# Minibinder edits against a bacterial amino acid dehydrogenase domain

The target was a bacterial protein containing a glutamate/phenylalanine/leucine/valine/L-tryptophan dehydrogenase dimerisation domain. Its site comprised a β-sheet edge and the neighbouring helices. All structures and outcomes here were computed, and none was measured experimentally.

Target: MQDFYEMGHERILICQDKITGLKAIVAVHSTVCGPALGGTRMWNYTSSEEALTDVMRLSRGMTYKNAISGLNLGGGKAVIIGDSKTQKSPALFEKFGEFIDSLNGFLHYG

Starting 64-residue binder: DESVRIYITEGNLKGGRKIQVTIERVYSDGTETERVYIIKVSPLSPEEVFEIILSFVKAVFESN

In silico complex, binder last:
Amino acid sequence: MQDFYEMGHERILICQDKITGLKAIVAVHSTVCGPALGGTRMWNYTSSEEALTDVMRLSRGMTYKNAISGLNLGGGKAVIIGDSKTQKSPALFEKFGEFIDSLNGFLHYG
Amino acid sequence: DESVRIYITEGNLKGGRKIQVTIERVYSDGTETERVYIIKVSPLSPEEVFEIILSFVKAVFESN
């Protein structure tokens, strides 16, 4: 049985900002085929475990989807913990963008 | 500690697998700190790696 990192996740970024309320996890599964491509999901996860499970599964899925489509892109994904109807704000996404800039062009906004 | 960034990577290793965890904090007075941990675990089961990462997620999201 292989562990999580042996299956190709290259990096995990965990981000929090108390001012904006941002809680986010970013997973880069692979950059072998090129920069990682994936969107951001904002969802009211019931636990930290649920959020981490989801982002790791989704980022790996993006690697395979991009490869099957013939794109020169790797796989990545981000999740933001929160209710998109009540907790979305411009300041939250601006702060998230600041964290994502440290990943050198990892994400396309979806 | 107004914001926290934790960067987790797997290191390629002669002596086994490592997980490098870098914790960057920005405090309300503008002070910034960086701590680096290297966890030498080889071989890792999927459950062990997941639990290590989850422990950092919980420490950040649930202890603030």

Initially, the binder's first strand paired with target Ile12 to Lys18, while its helix lay against target Ile14, Ile25 and Leu52. Each mutant was made from, and compared with, the running best.

## D1P/S3A/F50Y/I53M

This mutant scored below the starting design. Pro1 lost the salt bridge to target Lys18, while Ala3 stayed against target Asp17. In the helix, Tyr50 shifted toward target Phe4 and Tyr5 and hydrogen-bonded to Thr53, and Met53 exchanged target Leu52 for Met56. No single edit could be blamed.

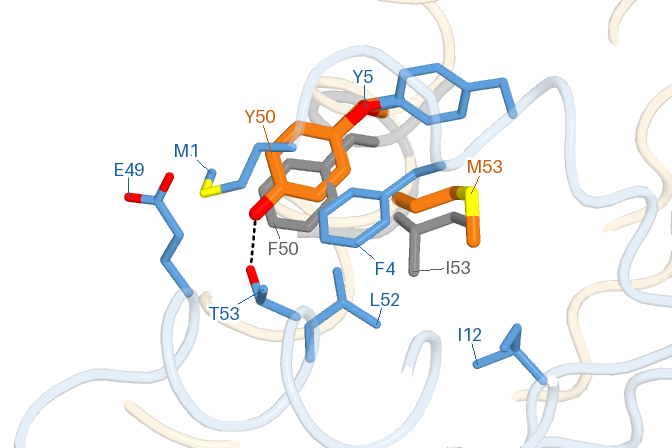
F50Y and I53M near target Tyr5, Ile12, Leu52 and Thr53, with old side chains gray, new ones orange and target residues blue. Here and below, any dashes link polar atoms that lie close in one sampled model; the text follows the consensus of the predictions, so the two can differ.

## I8L/I19Q

Predicted binding was reduced. Leu8 paired with the backbone of target Glu10 instead of Ile12, and Gln19 merely grazed target Met7. Binder Val4 and Ile6 also moved to partners two residues earlier, suggesting that a slipped strand register was responsible.

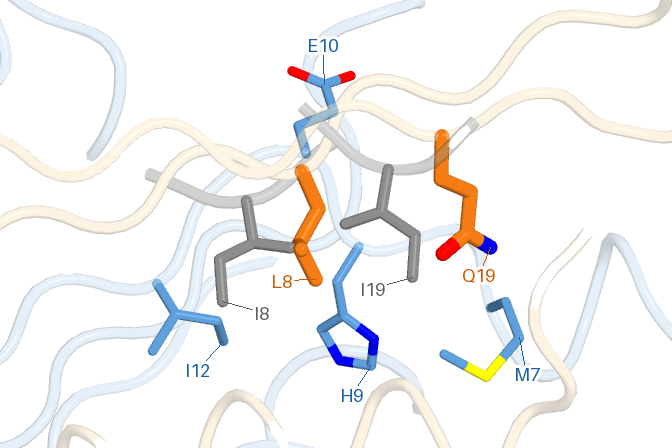
I8L and I19Q near target Met7, Glu10 and Ile12, with the old binder overlaid on the new pose.

## V4I/I6A/L44M/F56Q

Predicted binding was essentially unchanged. Ile4 and Ala6 kept their backbone hydrogen bonds to target Gln16 and Ile14, bonds that need no particular side chain. Met44 remained off the interface, and Gln56, like the phenylalanine before it, only brushed target Ile14.

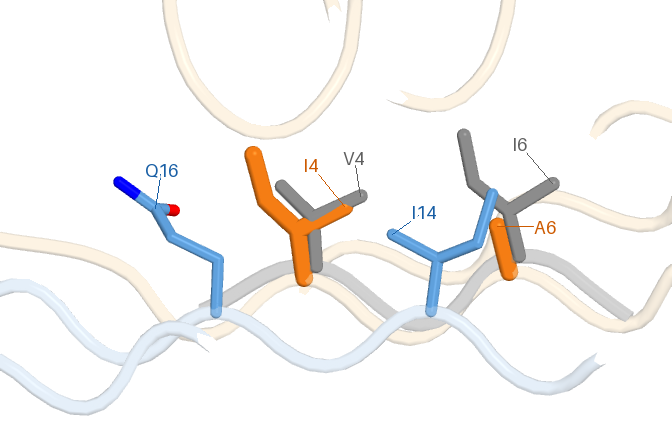
V4I and I6A beside target Ile14 and Gln16.

## F50E/F61L

The modelled interaction got weaker. Phe50 had rested on target Glu49, Leu52, Thr53 and Met56, whereas Glu50 made no steady contact. Leu61 retained target Ile14, Lys23 and Ile25 but lost Gln16, Ala24 and Ile81. Both edits removed nonpolar packing, a plausible cause.

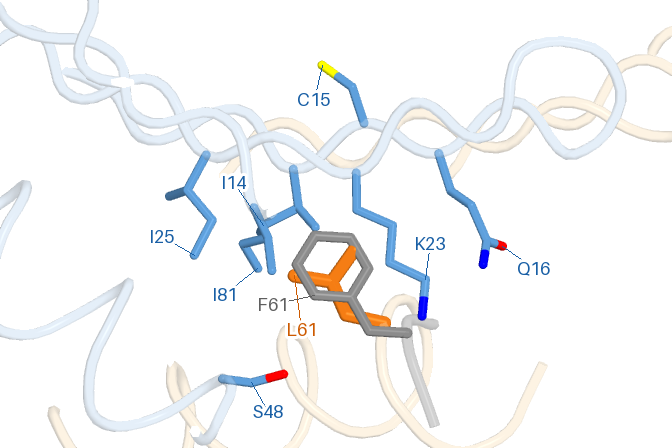
F61L among target Ile14, Lys23, Ile25 and Ile81.

## N64L

This mutant scored level with the running best. The binder's terminal residue lost its hydrogen bond to target Gln16 and its contact with Lys18, so these apparently contributed little.

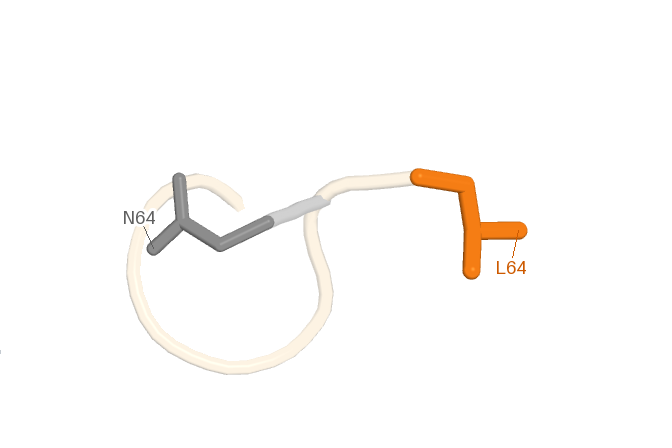
N64L, with the old binder overlaid on the new pose and no target residue close enough to draw.

## R17N/I19E

These edits were predicted to diminish binding. Neither position, both on the binder's second strand, steadily touched the target before or after. The first strand nevertheless lost backbone bonds to target Gln16 and Lys18, suggesting an indirect effect on its placement.

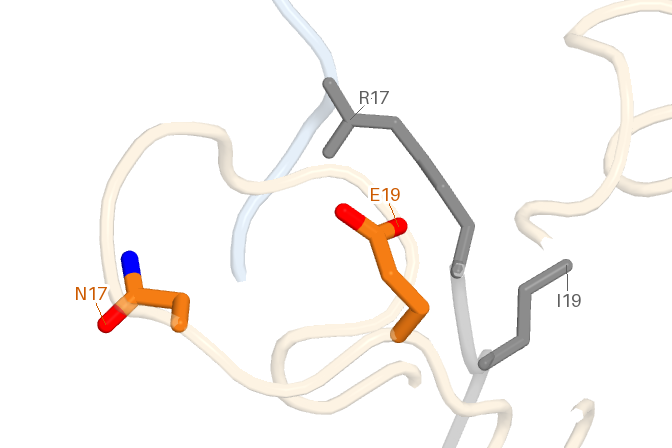
R17N and I19E, with the old binder overlaid on the new pose and no target residue in range.

## V49A/F50Y/V60I/F61M

This helix mutant was inferior by the score. Ala49 lost target Phe4 and Tyr5, Tyr50 held only Leu52, and Ile60 lost a backbone bond to Gln16. Met61 left target Ile14 and Ile25 for Ser47 and Ser48, retaining Ile81. Poorer coverage of the hydrophobic surface probably mattered.

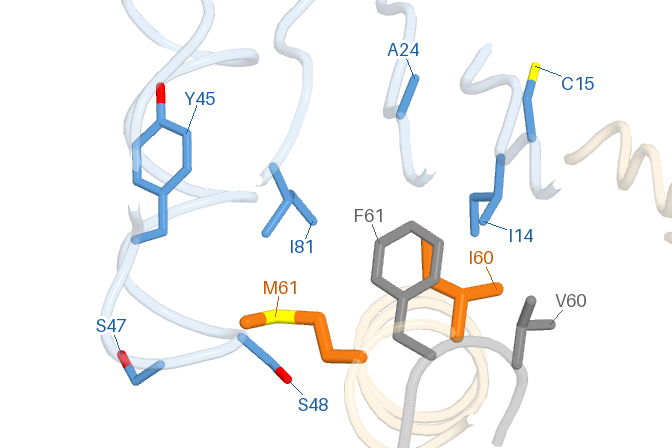
F61M and V60I near target Ile14, Ala24, Ser48 and Ile81.

## E10V

Predicted binding stayed about the same. Binder Val10 gave up contact with target Tyr5 and formed a backbone bond with target Glu10, extending the strand pairing without evident benefit.

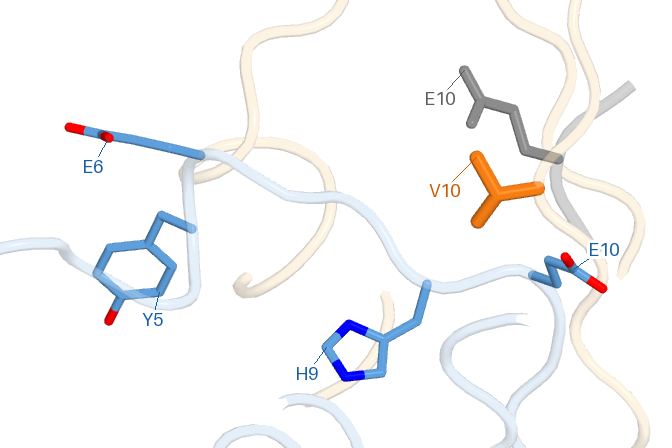
E10V near target Tyr5, His9 and Glu10.

## E10D/S45Q

The mutant scored on a par with the running best. Binder Asp10 likewise traded target Tyr5 for the backbone of target Glu10, while loop position 45 stayed clear of the interface.

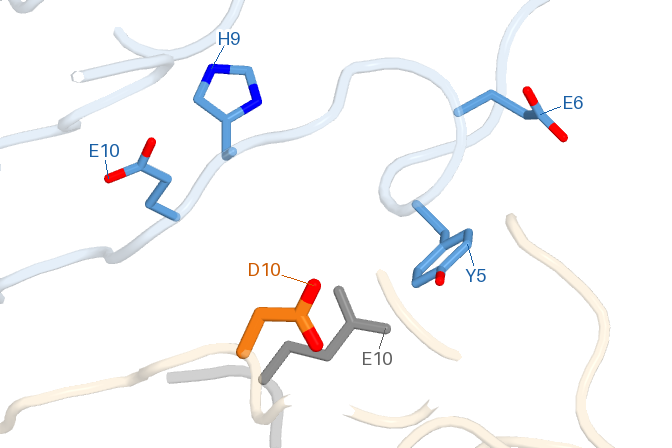
E10D near target Tyr5, His9 and Glu10.

## S3A

The modelled interaction was about as strong as before. Ser3 had lain against target Asp17, whereas Ala3 only skimmed Gln16, Asp17 and Phe99. The hydroxyl appeared dispensable.

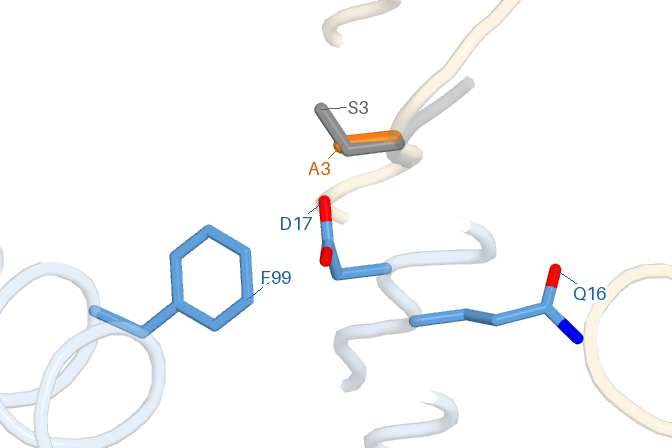
S3A near target Gln16, Asp17 and Phe99.

## L44N

This edit was predicted to boost binding, and the mutant became the running best. Neither side chain steadily touched the target, so contacts did not explain the gain. A polar residue may have suited this binder loop better.

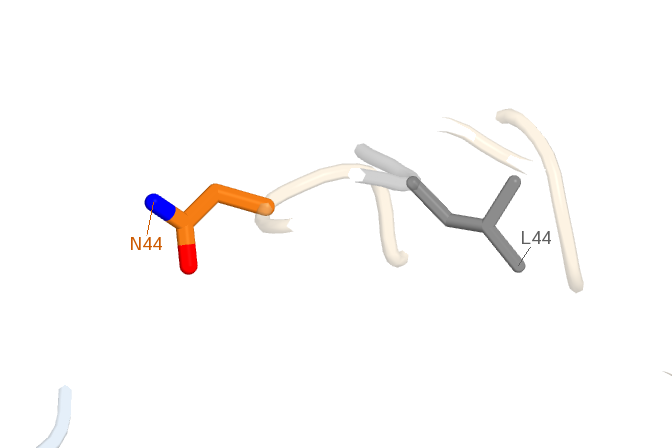
L44N, with the old binder overlaid on the new pose and no target residue nearby.

## I6S

Predicted binding was reduced. Ser6 kept the backbone bond to target Ile14 but lost the packing against it. Alanine had preserved both in an earlier mutant, suggesting that nonpolar contact mattered more than bulk.

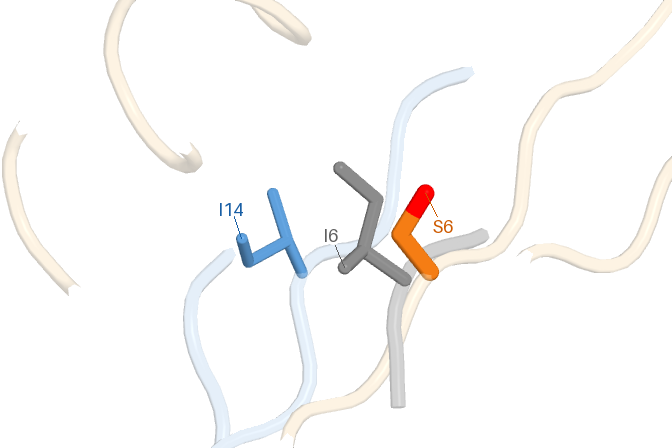
I6S beside target Ile14.

## R5G/I6V

This mutant scored above the running best and replaced it. Val6, a small side chain well suited to strands, kept both the bond and the packing with target Ile14. Arg5 had lain on target Leu13 and Phe99, whereas Gly5 made only glancing contacts. The contacts offered no clear explanation, and neither edit was tested alone.

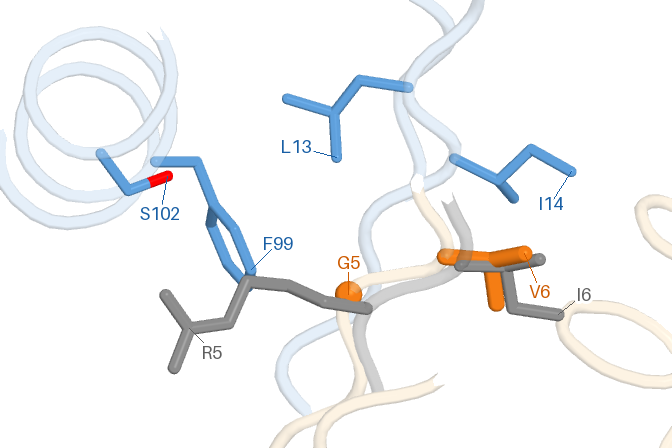
I6V and R5G near target Leu13, Ile14, Phe99 and Ser102.

## V4A/I8T

The modelled interaction got much weaker. The binder adopted a different pose, in which Ala4 and Thr8 lost the backbone bonds to target Gln16 and Ile12. Packing on target Ile12 also vanished. Larger nonpolar side chains may have helped hold the strand in place.

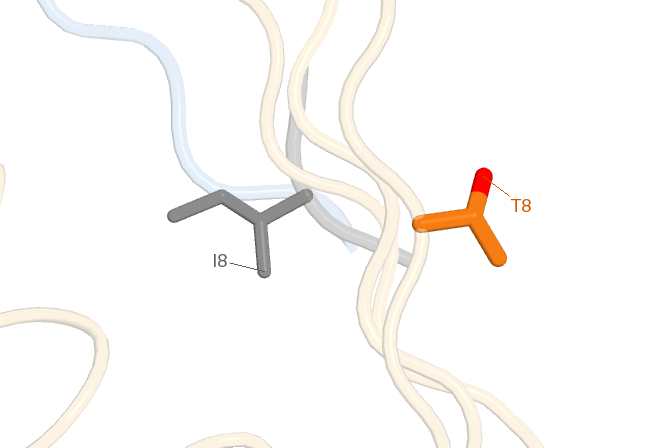
I8T, with the old binder overlaid on the new pose and no target residue in range.

## E2R/Y7F

This mutant scored far below the running best. Arg2 lost the backbone bond to target Lys18 and the contact with Ile19, although the edit removed a like-charge pairing with Asp17. Tyr7 had packed against target Leu13 and Leu103 and hydrogen-bonded to Ser102. Phe7, lacking the hydroxyl, lay on target Arg11 instead. Either edit could have unseated the strand.

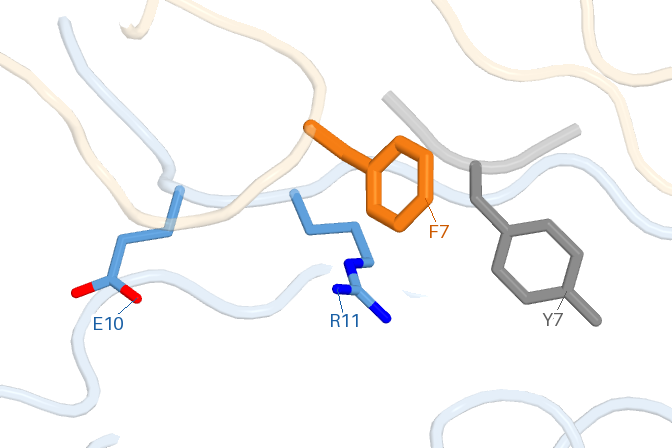
Y7F near target Glu10 and Arg11, with the old binder overlaid on the new pose.

## E2F/Y7W/F50Q/N64Y

Predicted binding was sharply reduced. The binder could not be placed reliably, so its new contacts were uncertain. The edits had replaced two strand residues, Glu2 and Tyr7, along with the ring covering target Leu52 and Met56. Position 64 had been peripheral.

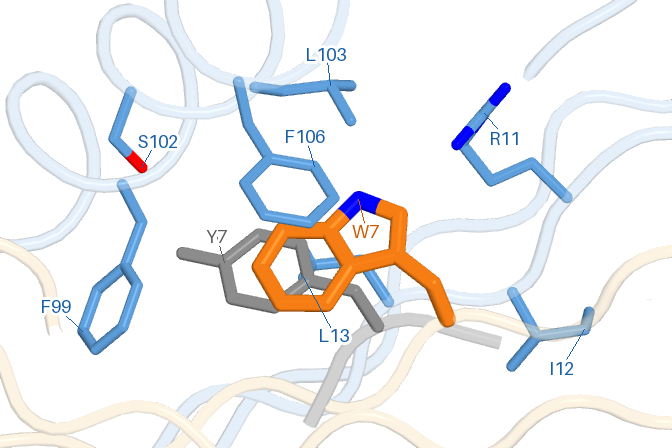
Y7W near target Leu13, Phe99, Ser102 and Leu103.

## D1E/S3Q/F50D/V60Y

This mutant was far inferior by the score, and no dependable binding pose emerged. Asp50 put a charge where phenylalanine had covered target Leu52 and Met56, and Tyr60 may have been too large beside target Ile14 and Gln16. The edits near target Asp17 and Lys18 could also have contributed.

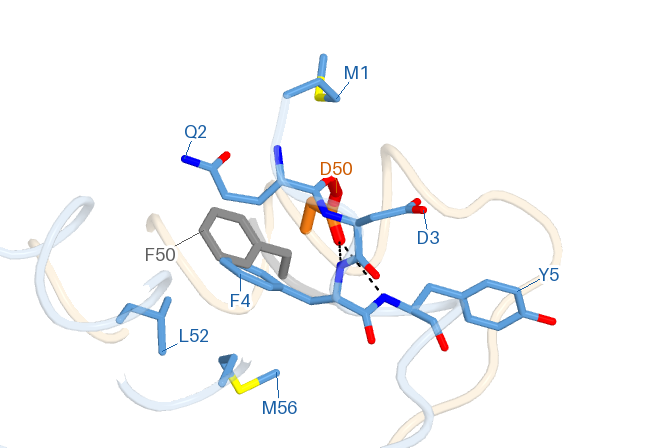
F50D near target Phe4, Tyr5, Leu52 and Met56.

## D1Q/V6M/E10D/N12Y

These edits were predicted to diminish binding greatly. Gln1 exchanged the salt bridge with target Lys18 for contact with Ile19. Met6 kept target Ile14, Asp10 paired with target Glu10, and Tyr12 made no steady contact. Binder Phe61 lost its backbone bond to target Lys23, but these changes did not readily explain so large a drop.

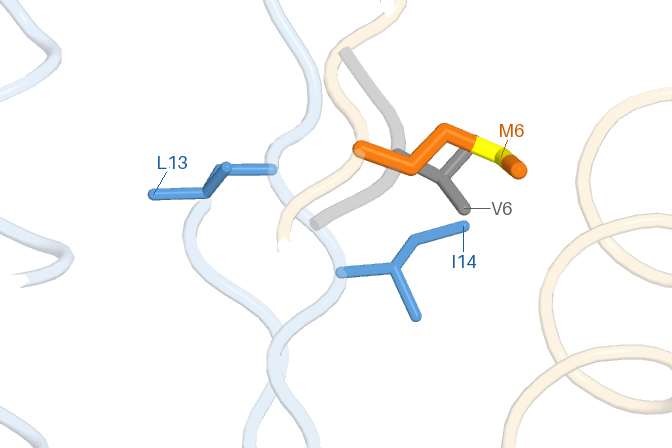
V6M beside target Leu13 and Ile14.

## D1S/G5R/E10N/K58R

Predicted binding was improved, making this mutant the running best. Arg58 formed a salt bridge with target Glu49, where lysine had only grazed Ser48. Asn10 left target Met7 and hydrogen-bonded to the backbones of His9 and Glu10. The restored Arg5 packed on target Phe99, while Ser1 gave up the salt bridge to Lys18. The new polar contacts plausibly helped, though none was isolated.

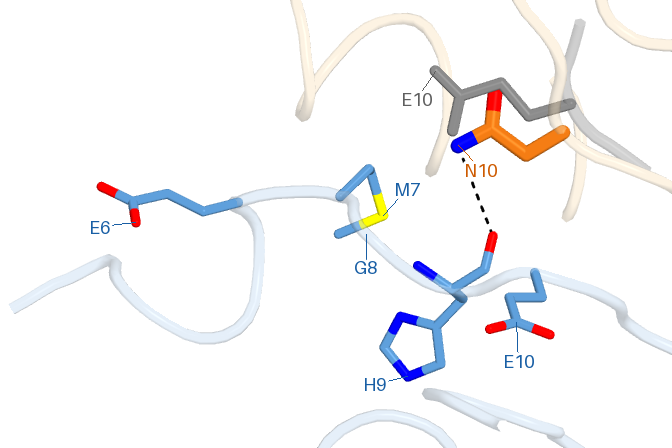
E10N near target Met7, His9 and Glu10.

## The best design

That last mutant was the best overall and scored far above the starting design, with a confidently predicted interface. It carried D1S/I6V/E10N/L44N/K58R, position 5 having returned to arginine.

Final binder: SESVRVYITNGNLKGGRKIQVTIERVYSDGTETERVYIIKVSPNSPEEVFEIILSFVRAVFESN

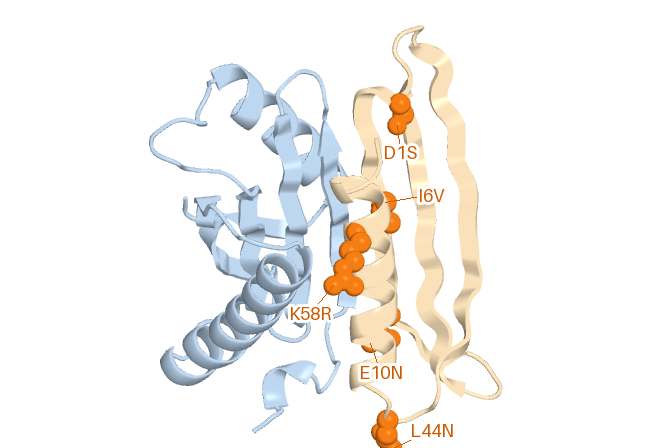
The final complex, with the target pale blue, the binder pale orange and side chains differing from the start as orange spheres.

## What the target wants

The predictions favored a strand held in register, with binder positions 2, 4, 6, 8 and 10 paired to target Lys18, Gln16, Ile14, Ile12 and Glu10. Valine or isoleucine suited position 4, a compact nonpolar residue position 6, and isoleucine position 8. The best design also kept Glu2 and Tyr7, whose hydroxyl reached target Ser102.

On the helix, the predictions favored a nonpolar face: Phe50, Ile53 and Leu54 over target Leu52, and Val57, Val60 and Phe61 around target Ile14. Binder Arg58 and Asn10 accompanied a gain as polar contacts at the rim, and Asn44 improved predicted binding from outside the interface.

The predictions disfavored serine at position 6. Every mutant replacing binder Glu2, Tyr7, Ile8, Ile19, Phe50 or Phe61 also scored lower, although each carried other edits. Alanine at position 3, leucine at position 64 and loss of the Asp1 salt bridge appeared tolerable.